# Designing a minibinder against ApaG

The target was protein ApaG from *Yersinia pestis* bv. Antiqua.

Target sequence: MIEQPRICVQVHSIYVETQSIPEEERFVFAYTVTVRNLGRSNVQLLGRYWLITNSNGRQTEVQGEGVIGEQPLILPGNEFQYTSGAVLETPLGTMEGHYEMIDHLGQAFRTVIPVFRLAIPALIH

Starting binder: QNYVFDEKKVERLLKEGKYSEAFMYLIYALRNQEDPKIRKKIRKMIDELLESDPFRVVPQRRKQ

Here is the predicted structure of the unmutated complex.
């Protein structure tokens, strides 16, 4: 009887050279997330959790309400897309996490954000 | 004429909660701006946006 939400998350990133200062160990990336509702009922994105891992092993956790100031309601067959930024101390690192979401019955669930790499162009063959 | 940086556009976008649009406009503006003083201002605005709560994915120390 319980309908399971089916959410697909895709992330694409680019290196933002103009904002980066490698000699100060500052590497800026823009990442675009697409959250698609493949299920049959509405879902709402309520919050985010990110674990950012630099290649030197340092990790940063980010937790907050919404994404880019929004808590989008995503209808079946629709998607929500946004672009945000990340700053690494190393030219290579990873991001991973989850969204806190609520289904049409008011029940909370998490949508996993699969780990993805952030890398400067020289490290991408 | 050098590409004109529209600071009031950024302020409007931020007041309207359009943070992704503001971020993308600032990056575009920085790429096209030649005046060092204006470039410095744009870079500072991007840094402030990256540190803001709606955007925050900037590494920071976390208490255990």
């Amino acid at each position: 009887m319980i309908e399971q939400p089916r959410i697909c998350v895709q992330v694409h990133s680019i290196y933002v050279e103009t904002q980066s200062i490698p000699e100060e160990e500052r590497f800026v990336f823009a990442y675009t997330v697409t959250v698609r509702n493949l299920g049959r009922s509405n879902v709402q994105l309520l919050g985010r959790y990110w674990l950012i891992t630099n290649s030197n092993g340092r990790q940063t956790e980010v937790q907050g309400e919404g994404v880019i100031g929004e808590q989008p309601l995503i209808l079946p067959g629709n998607e929500f897309q946004y672009t945000s930024g990340a700053v690494l101390e190393t030219p290579l690192g990873t991001m991973e996490g989850h969204y806190e979401m609520i289904d049409h019955l008011g029940q909370a669930f998490r949508t996993v954000i699969p780990v993805f790499r952030l890398a400067i162009p020289a490290l991408i063959h | 004429q050098n590409y004109v940086f529209d600071e009031k556009k950024v302020e409007r976008l931020l007041k309207e909660g359009k943070y992704s649009e503001a971020f993308m406009y600032l990056i575009y503006a920085l790429r096209n701006q030649e005046d060092p003083k204006i470039r410095k201002k744009i870079r500072k605005m991007i840094d402030e946006l990256l540190e803001s709560d709606p955007f925050r994915v900037v590494p920071q120390r976390r208490k255990q």

All structures and binding effects here were computed, so experiments might show something different.

## Trial 1

The replacements were p.Met24Val, p.Ile27Leu and p.Arg61Lys. Binder Met24 had touched target Thr83, Ile27 had touched target Val16, and Arg61 had no steady partner. Predicted to bind more tightly than the start, the variant became the parent. Val24 and Leu27 kept those contacts, binder Ser20 gained target Ile68 and Tyr82, and binder Asp53 lost its hydrogen bond to target Arg48. The reshaped side chains perhaps seated helix 2 better.

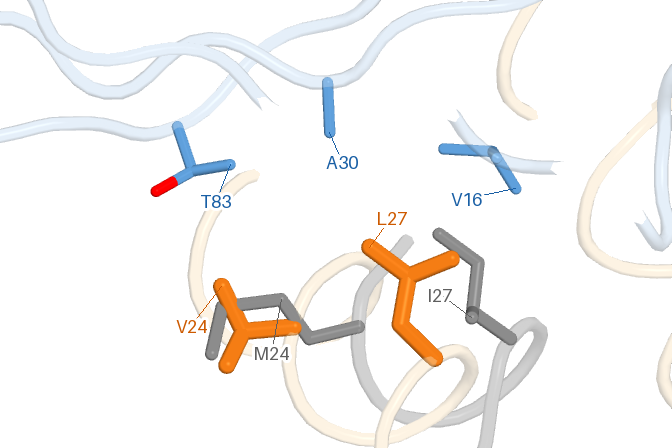
Replacements p.Ile27Leu and p.Met24Val, old side chains gray and new orange, with target Val16, Ala30 and Thr83 in blue. The close-ups each come from a single predicted structure, whose polar contacts are dashed; the discussion ignores those that don't recur across predictions.

## Trial 2

This trial combined p.Tyr19Asn, p.Phe55Leu and p.Val57Arg. Both aromatic rings had rested on target Ile68, while Val57 grazed target Arg48 and Gln63. Predicted binding was far weaker, and the parent stayed. No reliable pose emerged, possibly because Ile68 lost hydrophobic cover.

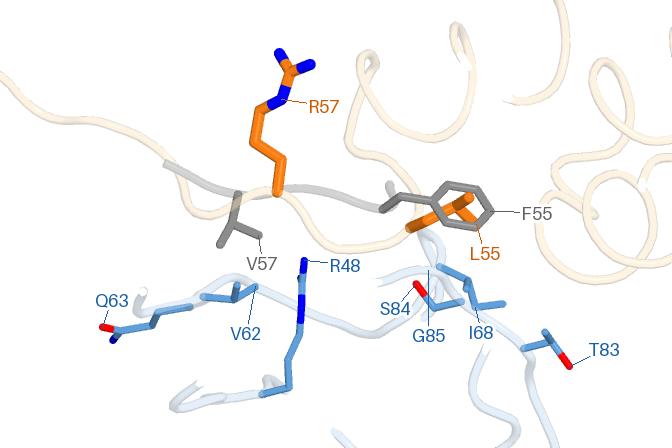
Replacements p.Phe55Leu and p.Val57Arg near target Arg48, Ile68 and Ser84.

## Trial 3

Next, p.Tyr19Leu and p.Leu30Ala changed residues lying against target Ile68 and Gly69, and target Thr18, respectively. The design was predicted to bind more tightly and was kept. Leu19 retained Ile68, while binder Ala30 only brushed Thr18. These reduced contacts did not explain the gain.

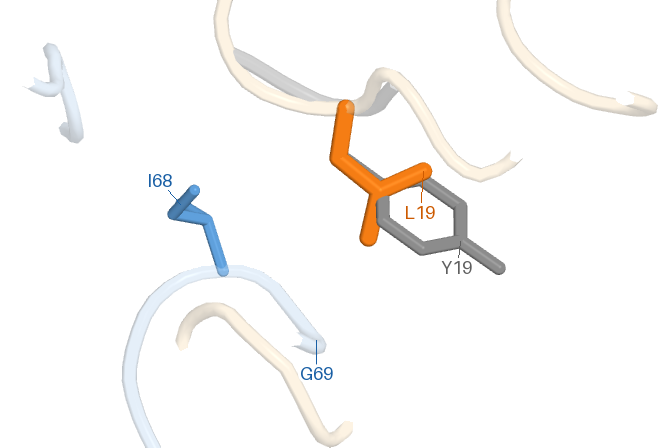
Replacement p.Tyr19Leu beside target Ile68 and Gly69.

## Trial 4

Before p.Pro36Glu and p.Arg56Gly, binder Pro36 had no steady partner, and the Arg56 backbone hydrogen-bonded to target Arg48. Predicted binding was about the same, so the parent remained. Gly56 merely skimmed Arg48, suggesting that the arginine at 56 was dispensable.

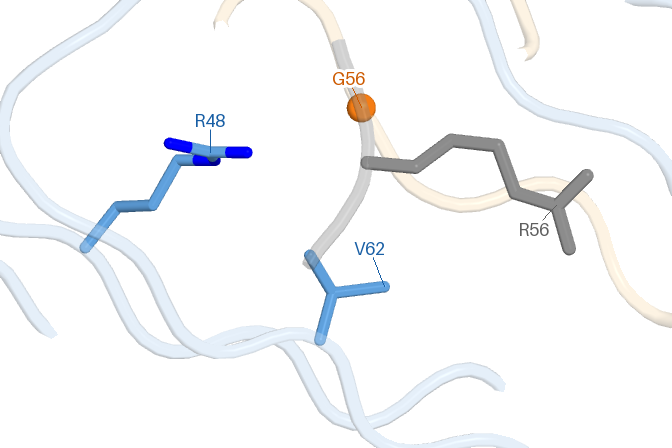
Replacement p.Arg56Gly with target Arg48 and Val62.

## Trial 5

The replacements were p.Phe23His and p.Val57Leu. Binder Phe23 had covered target Thr83, Ser84 and Gly85, and Val57 had met target Val62. The variant was predicted to bind far more weakly and was dropped. It could not be placed confidently; polar histidine may have poorly replaced a flat hydrophobic ring against that strand.

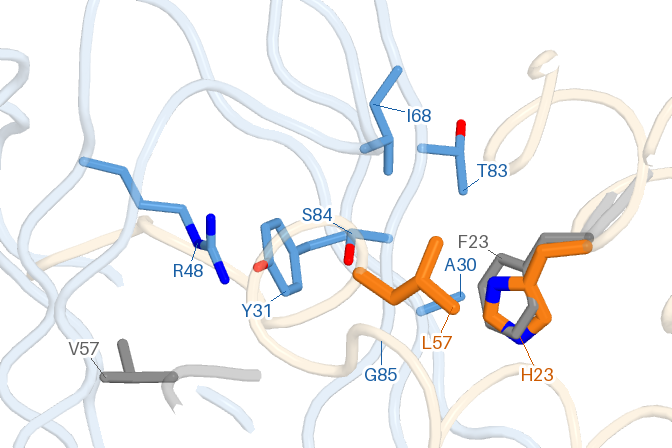
Replacements p.Val57Leu and p.Phe23His, overlaid on the parent's pose, near target Arg48, Thr83 and Gly85.

## Trial 6

Here p.Leu19Met, p.Val24Tyr and p.Val57Gln altered residues touching target Ile68, Thr83 and Val62, respectively. Much weaker predicted binding left the parent in place. Met19 kept Ile68 and Gln57 reached target Ile52, Val62 and Ala86, but Tyr24 had no steady contact. Tyrosine may have been too bulky, or glutamine too polar for its neighbours.

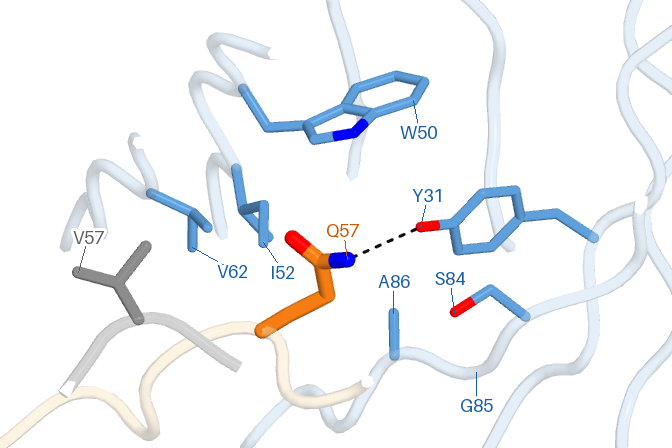
Replacement p.Val57Gln, with the parent overlaid on the new pose, near target Ile52, Val62 and Ala86.

## Trial 7

Phenylalanines entered through p.Leu27Phe, p.Arg62Phe and p.Gln64Phe. Only Leu27 had held a steady contact, with target Val16. The design was predicted to bind far more weakly and was discarded. Its pose was uncertain, though a ring at 27 might have crowded Val16.

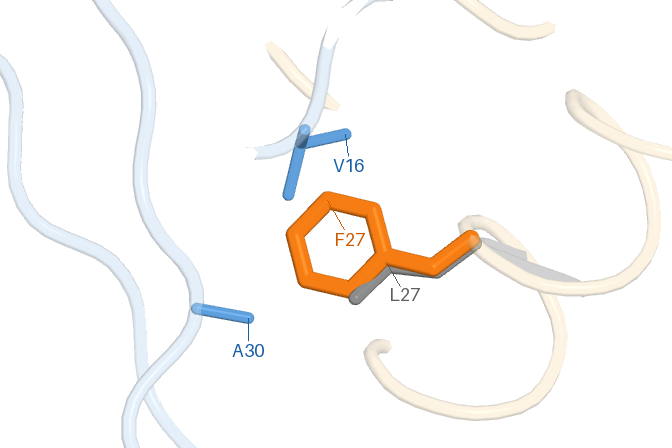
Replacement p.Leu27Phe beside target Val16 and Ala30.

## Trial 8

This trial made p.Ala30Met, p.Phe55Ile and p.Arg62Gly. Binder Ala30 had grazed target Thr18, Phe55 had touched target Ile68 and Ser84, and Arg62 had no steady partner. Predicted binding weakened, and the parent stayed. Met30 packed against Thr18, while Ile55 added a backbone hydrogen bond to Ser84 but lost Ile68. The ring's longer reach probably mattered.

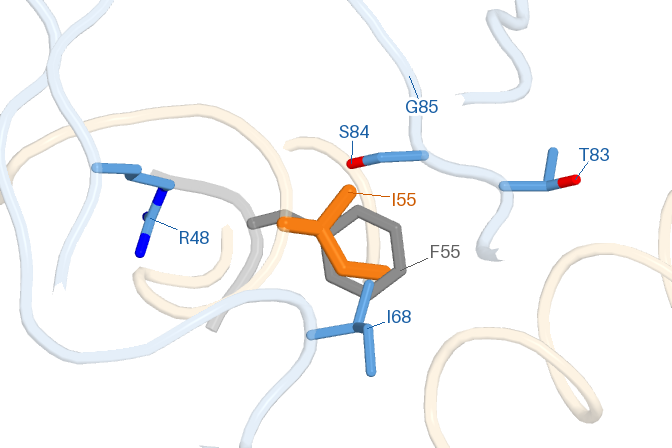
Replacement p.Phe55Ile near target Ile68 and Ser84.

## Trial 9

The pair was p.Leu19Tyr and p.Arg43Ile. Binder Leu19 had touched target Ile68, and Arg43 had hydrogen-bonded to target Thr18 and Gln19. The variant was predicted to bind about as tightly and was not adopted. Tyr19 added target Gly69, and binder Ala30 settled against Thr18. Ile43 kept Gln19 but lost the Thr18 bond, so gains and losses may have cancelled.

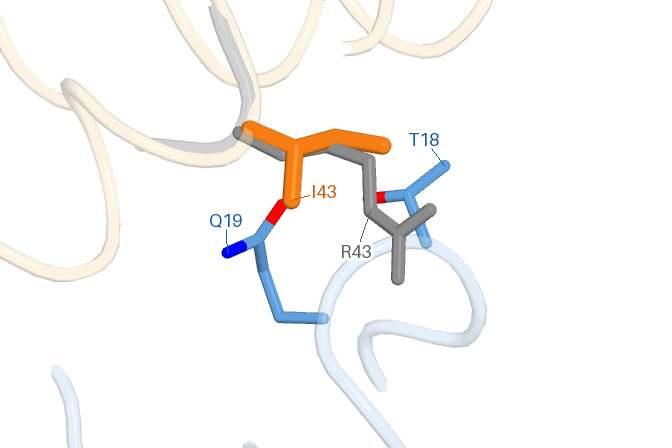
Replacement p.Arg43Ile with target Thr18 and Gln19.

## Trial 10

Now p.Arg43Ile accompanied p.Ile46Thr and p.Asp53Glu. Binder Arg43 had engaged target Thr18 and, like Ile46, target Gln19; the Asp53 backbone had bonded to target Arg48. Tighter predicted binding made this the parent. The Gln19 and Arg48 contacts persisted, as backbone bonds can when side chains change. Small, polar Thr46 perhaps suited Gln19, although its effect was not isolated.

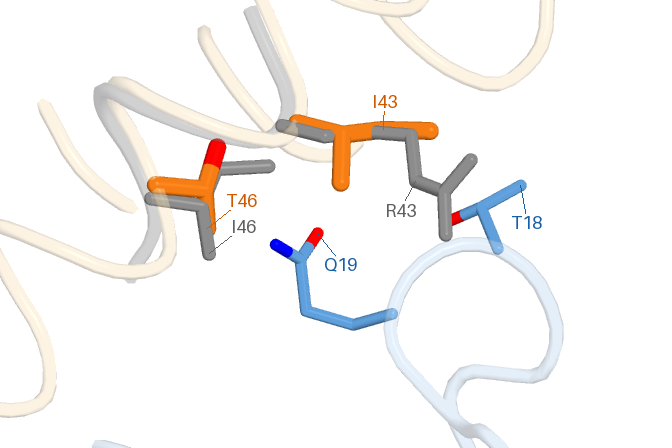
Replacements p.Arg43Ile and p.Ile46Thr beside target Thr18 and Gln19.

## Trial 11

The replacements were p.Ser20Gln and p.Ile43Arg. Binder Ser20 had touched target Ile68 and Tyr82 and bonded to the target Thr83 backbone; Ile43 had bonded to target Gln19. Predicted to bind far more weakly, the design was set aside. Gln20 kept serine's contacts, but Arg43 moved to target Ile21. Binder Ala30 and Thr46 gained contacts with Gln19, while binder Val24, Asp47 and Pro54 lost contacts. The longer glutamine may have wedged the surfaces apart.

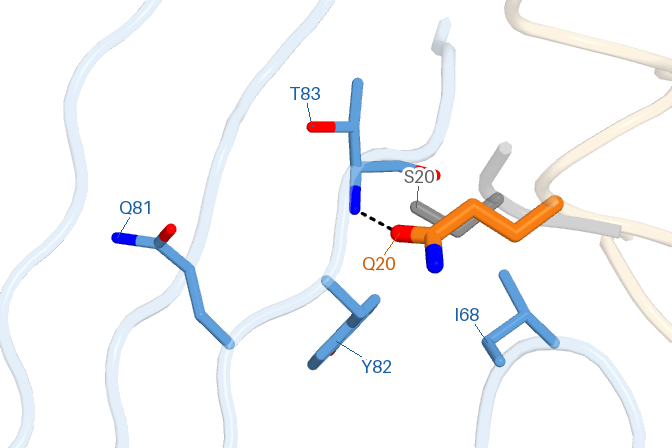
Replacement p.Ser20Gln among target Ile68, Tyr82 and Thr83.

## Trial 12

Next came p.Arg31Lys and p.Arg56Gly. Binder Arg31 had brushed target Thr18, and Arg56 had brushed target Arg48 and Val62. The variant was predicted to bind more tightly and was carried forward. Those light contacts remained, while binder Val57 gained target Val87 and binder Arg62 gained target Glu24. Glycine may have let the loop settle, though it brought no gain alongside p.Pro36Glu earlier.

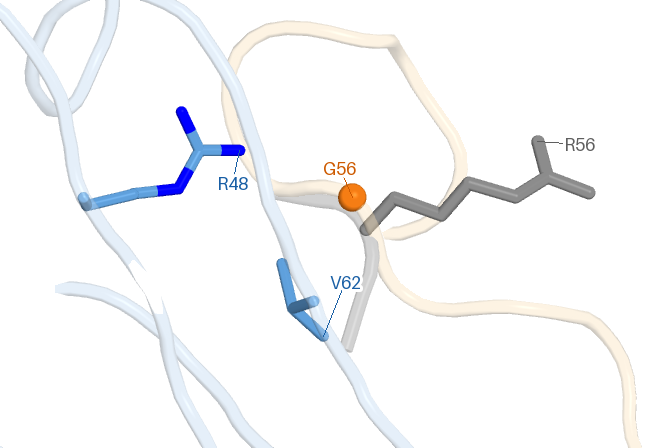
Replacement p.Arg56Gly near target Arg48 and Val62.

## Trial 13

This trial joined p.Leu19Ile, p.Thr46Tyr and p.Pro54Val. Binder Leu19 and Pro54 had shared target Ile68, Pro54 also bonding to target Arg48, and Thr46 had touched target Gln19. Computed binding was far weaker, so the parent stood. No dependable pose was found; added bulk at 46 or lost proline rigidity were plausible causes.

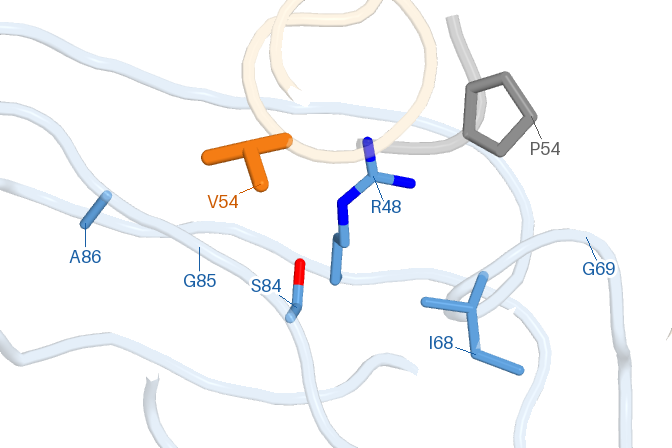
Replacement p.Pro54Val, overlaid on the parent's pose, near target Arg48 and Ile68.

## Trial 14

With p.Leu19Tyr, p.Lys31Glu and p.Glu53Asp, the old residues had respectively touched target Ile68, grazed target Thr18 and bonded to target Arg48. The design was predicted to bind much more weakly and was rejected. Tyr19 added target Gly69 and Glu31 met Thr18, but Asp53 lost its bond. Binder Ile43 and Asp47 lost bonds to target Gln19, while binder Thr46 and Phe55 gained bonds. Since Tyr19 and Asp53 had been tolerated earlier, charge reversal at 31 was a likely contributor.

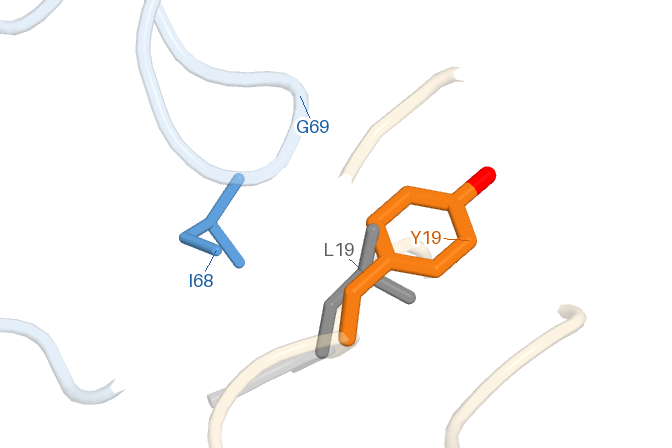
Replacement p.Leu19Tyr with target Ile68 and Gly69.

## Trial 15

The replacements were p.Thr46Ile, p.Pro54Ile and p.Gln60Gly. Binder Thr46 had touched target Gln19, Pro54 had engaged target Arg48 and Ile68, and Gln60 had bonded to the target Glu25 backbone. Predicted binding was weaker, and the parent remained. In a shifted pose, Ile46 kept Gln19, Ile54 only skimmed its neighbours, and the Glu25 bond vanished. Proline and glutamine had probably helped position the loop.

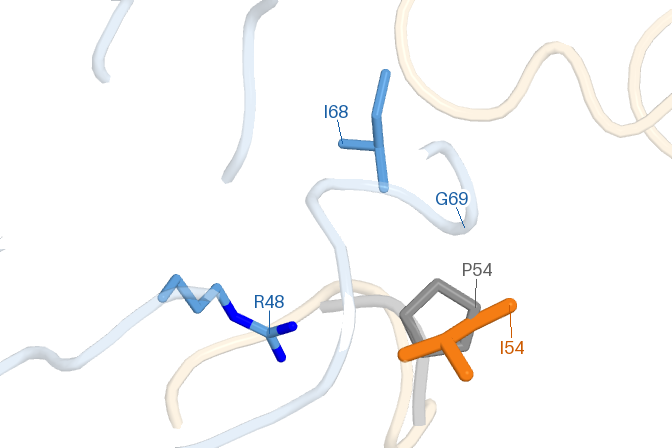
Replacement p.Pro54Ile beside target Arg48, Ile68 and Gly69.

## Trial 16

Here p.Phe23Gln came with p.Lys31Gln. Binder Phe23 had spanned target Ala30, Thr83, Ser84 and Gly85, whereas Lys31 scarcely reached target Thr18. The variant was predicted to bind far more weakly and was dropped. As with histidine at 23, no trustworthy pose remained, suggesting a need for the hydrophobic ring.

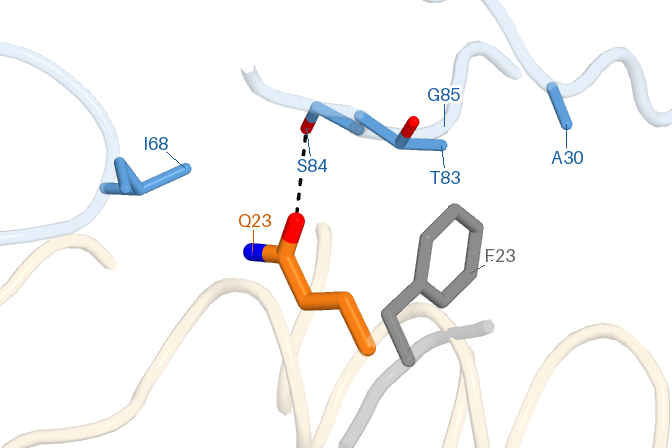
Replacement p.Phe23Gln near target Ala30, Thr83, Ser84 and Gly85.

## Trial 17

Before p.Lys31Arg and p.Leu50Phe, binder Lys31 had grazed target Thr18, and Leu50 had rested on target Gly85. Far weaker binding was predicted, leaving the parent unchanged. The variant could not be positioned reliably. Because earlier parents carried Arg31, crowding by Phe50 against the target backbone seemed the likelier cause.

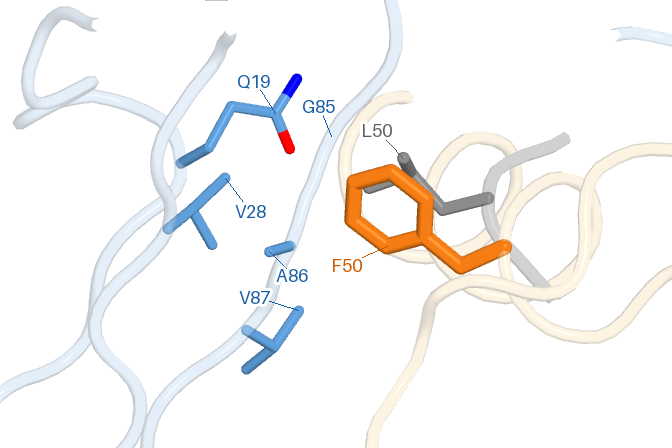
Replacement p.Leu50Phe among target Val28, Gly85 and Val87.

## What the predictions favored

The best design came from trial 12 and was predicted to bind far more tightly than the start, with a confidently modelled interface. It carried p.Tyr19Leu, p.Met24Val, p.Ile27Leu, p.Leu30Ala, p.Arg31Lys, p.Arg43Ile, p.Ile46Thr, p.Asp53Glu, p.Arg56Gly and p.Arg61Lys.

Final binder: QNYVFDEKKVERLLKEGKLSEAFVYLLYAAKNQEDPKIRKKIIKMTDELLESEPFGVVPQKRKQ

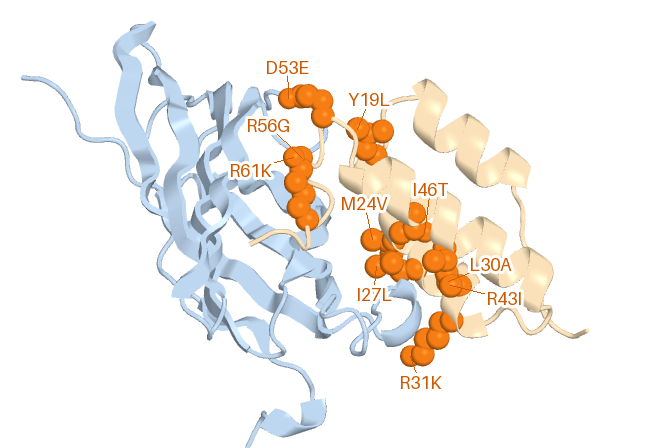
The final complex, target pale blue and binder pale orange, with side chains that differ from the start as orange spheres.

On binder helix 2, the predictions favored a hydrophobic ring at 23 over target Thr83 to Gly85, a small serine at 20 bonding to the Thr83 backbone, and aliphatic residues at 19, 24 and 27 against target Ile68, Thr83 and Val16. On helix 3, they favored leucine at 50 against target Gly85, with the binder's Ile43 backbone, Thr46 and Asp47 around target Gln19. Asp47, never varied, also formed a salt bridge with target Arg26. In the binder's loop, they favored Pro54 and Phe55 against target Ile68, backbone bonds from 53 and 54 to target Arg48, and valine at 57 against target Val87.

Because replacements came in groups, the things to avoid remained inferences: polar residues at 23, extra bulk at 20, 24, 27 or 50, negative charge at 31, and loss of the proline at 54 or the ring at 55.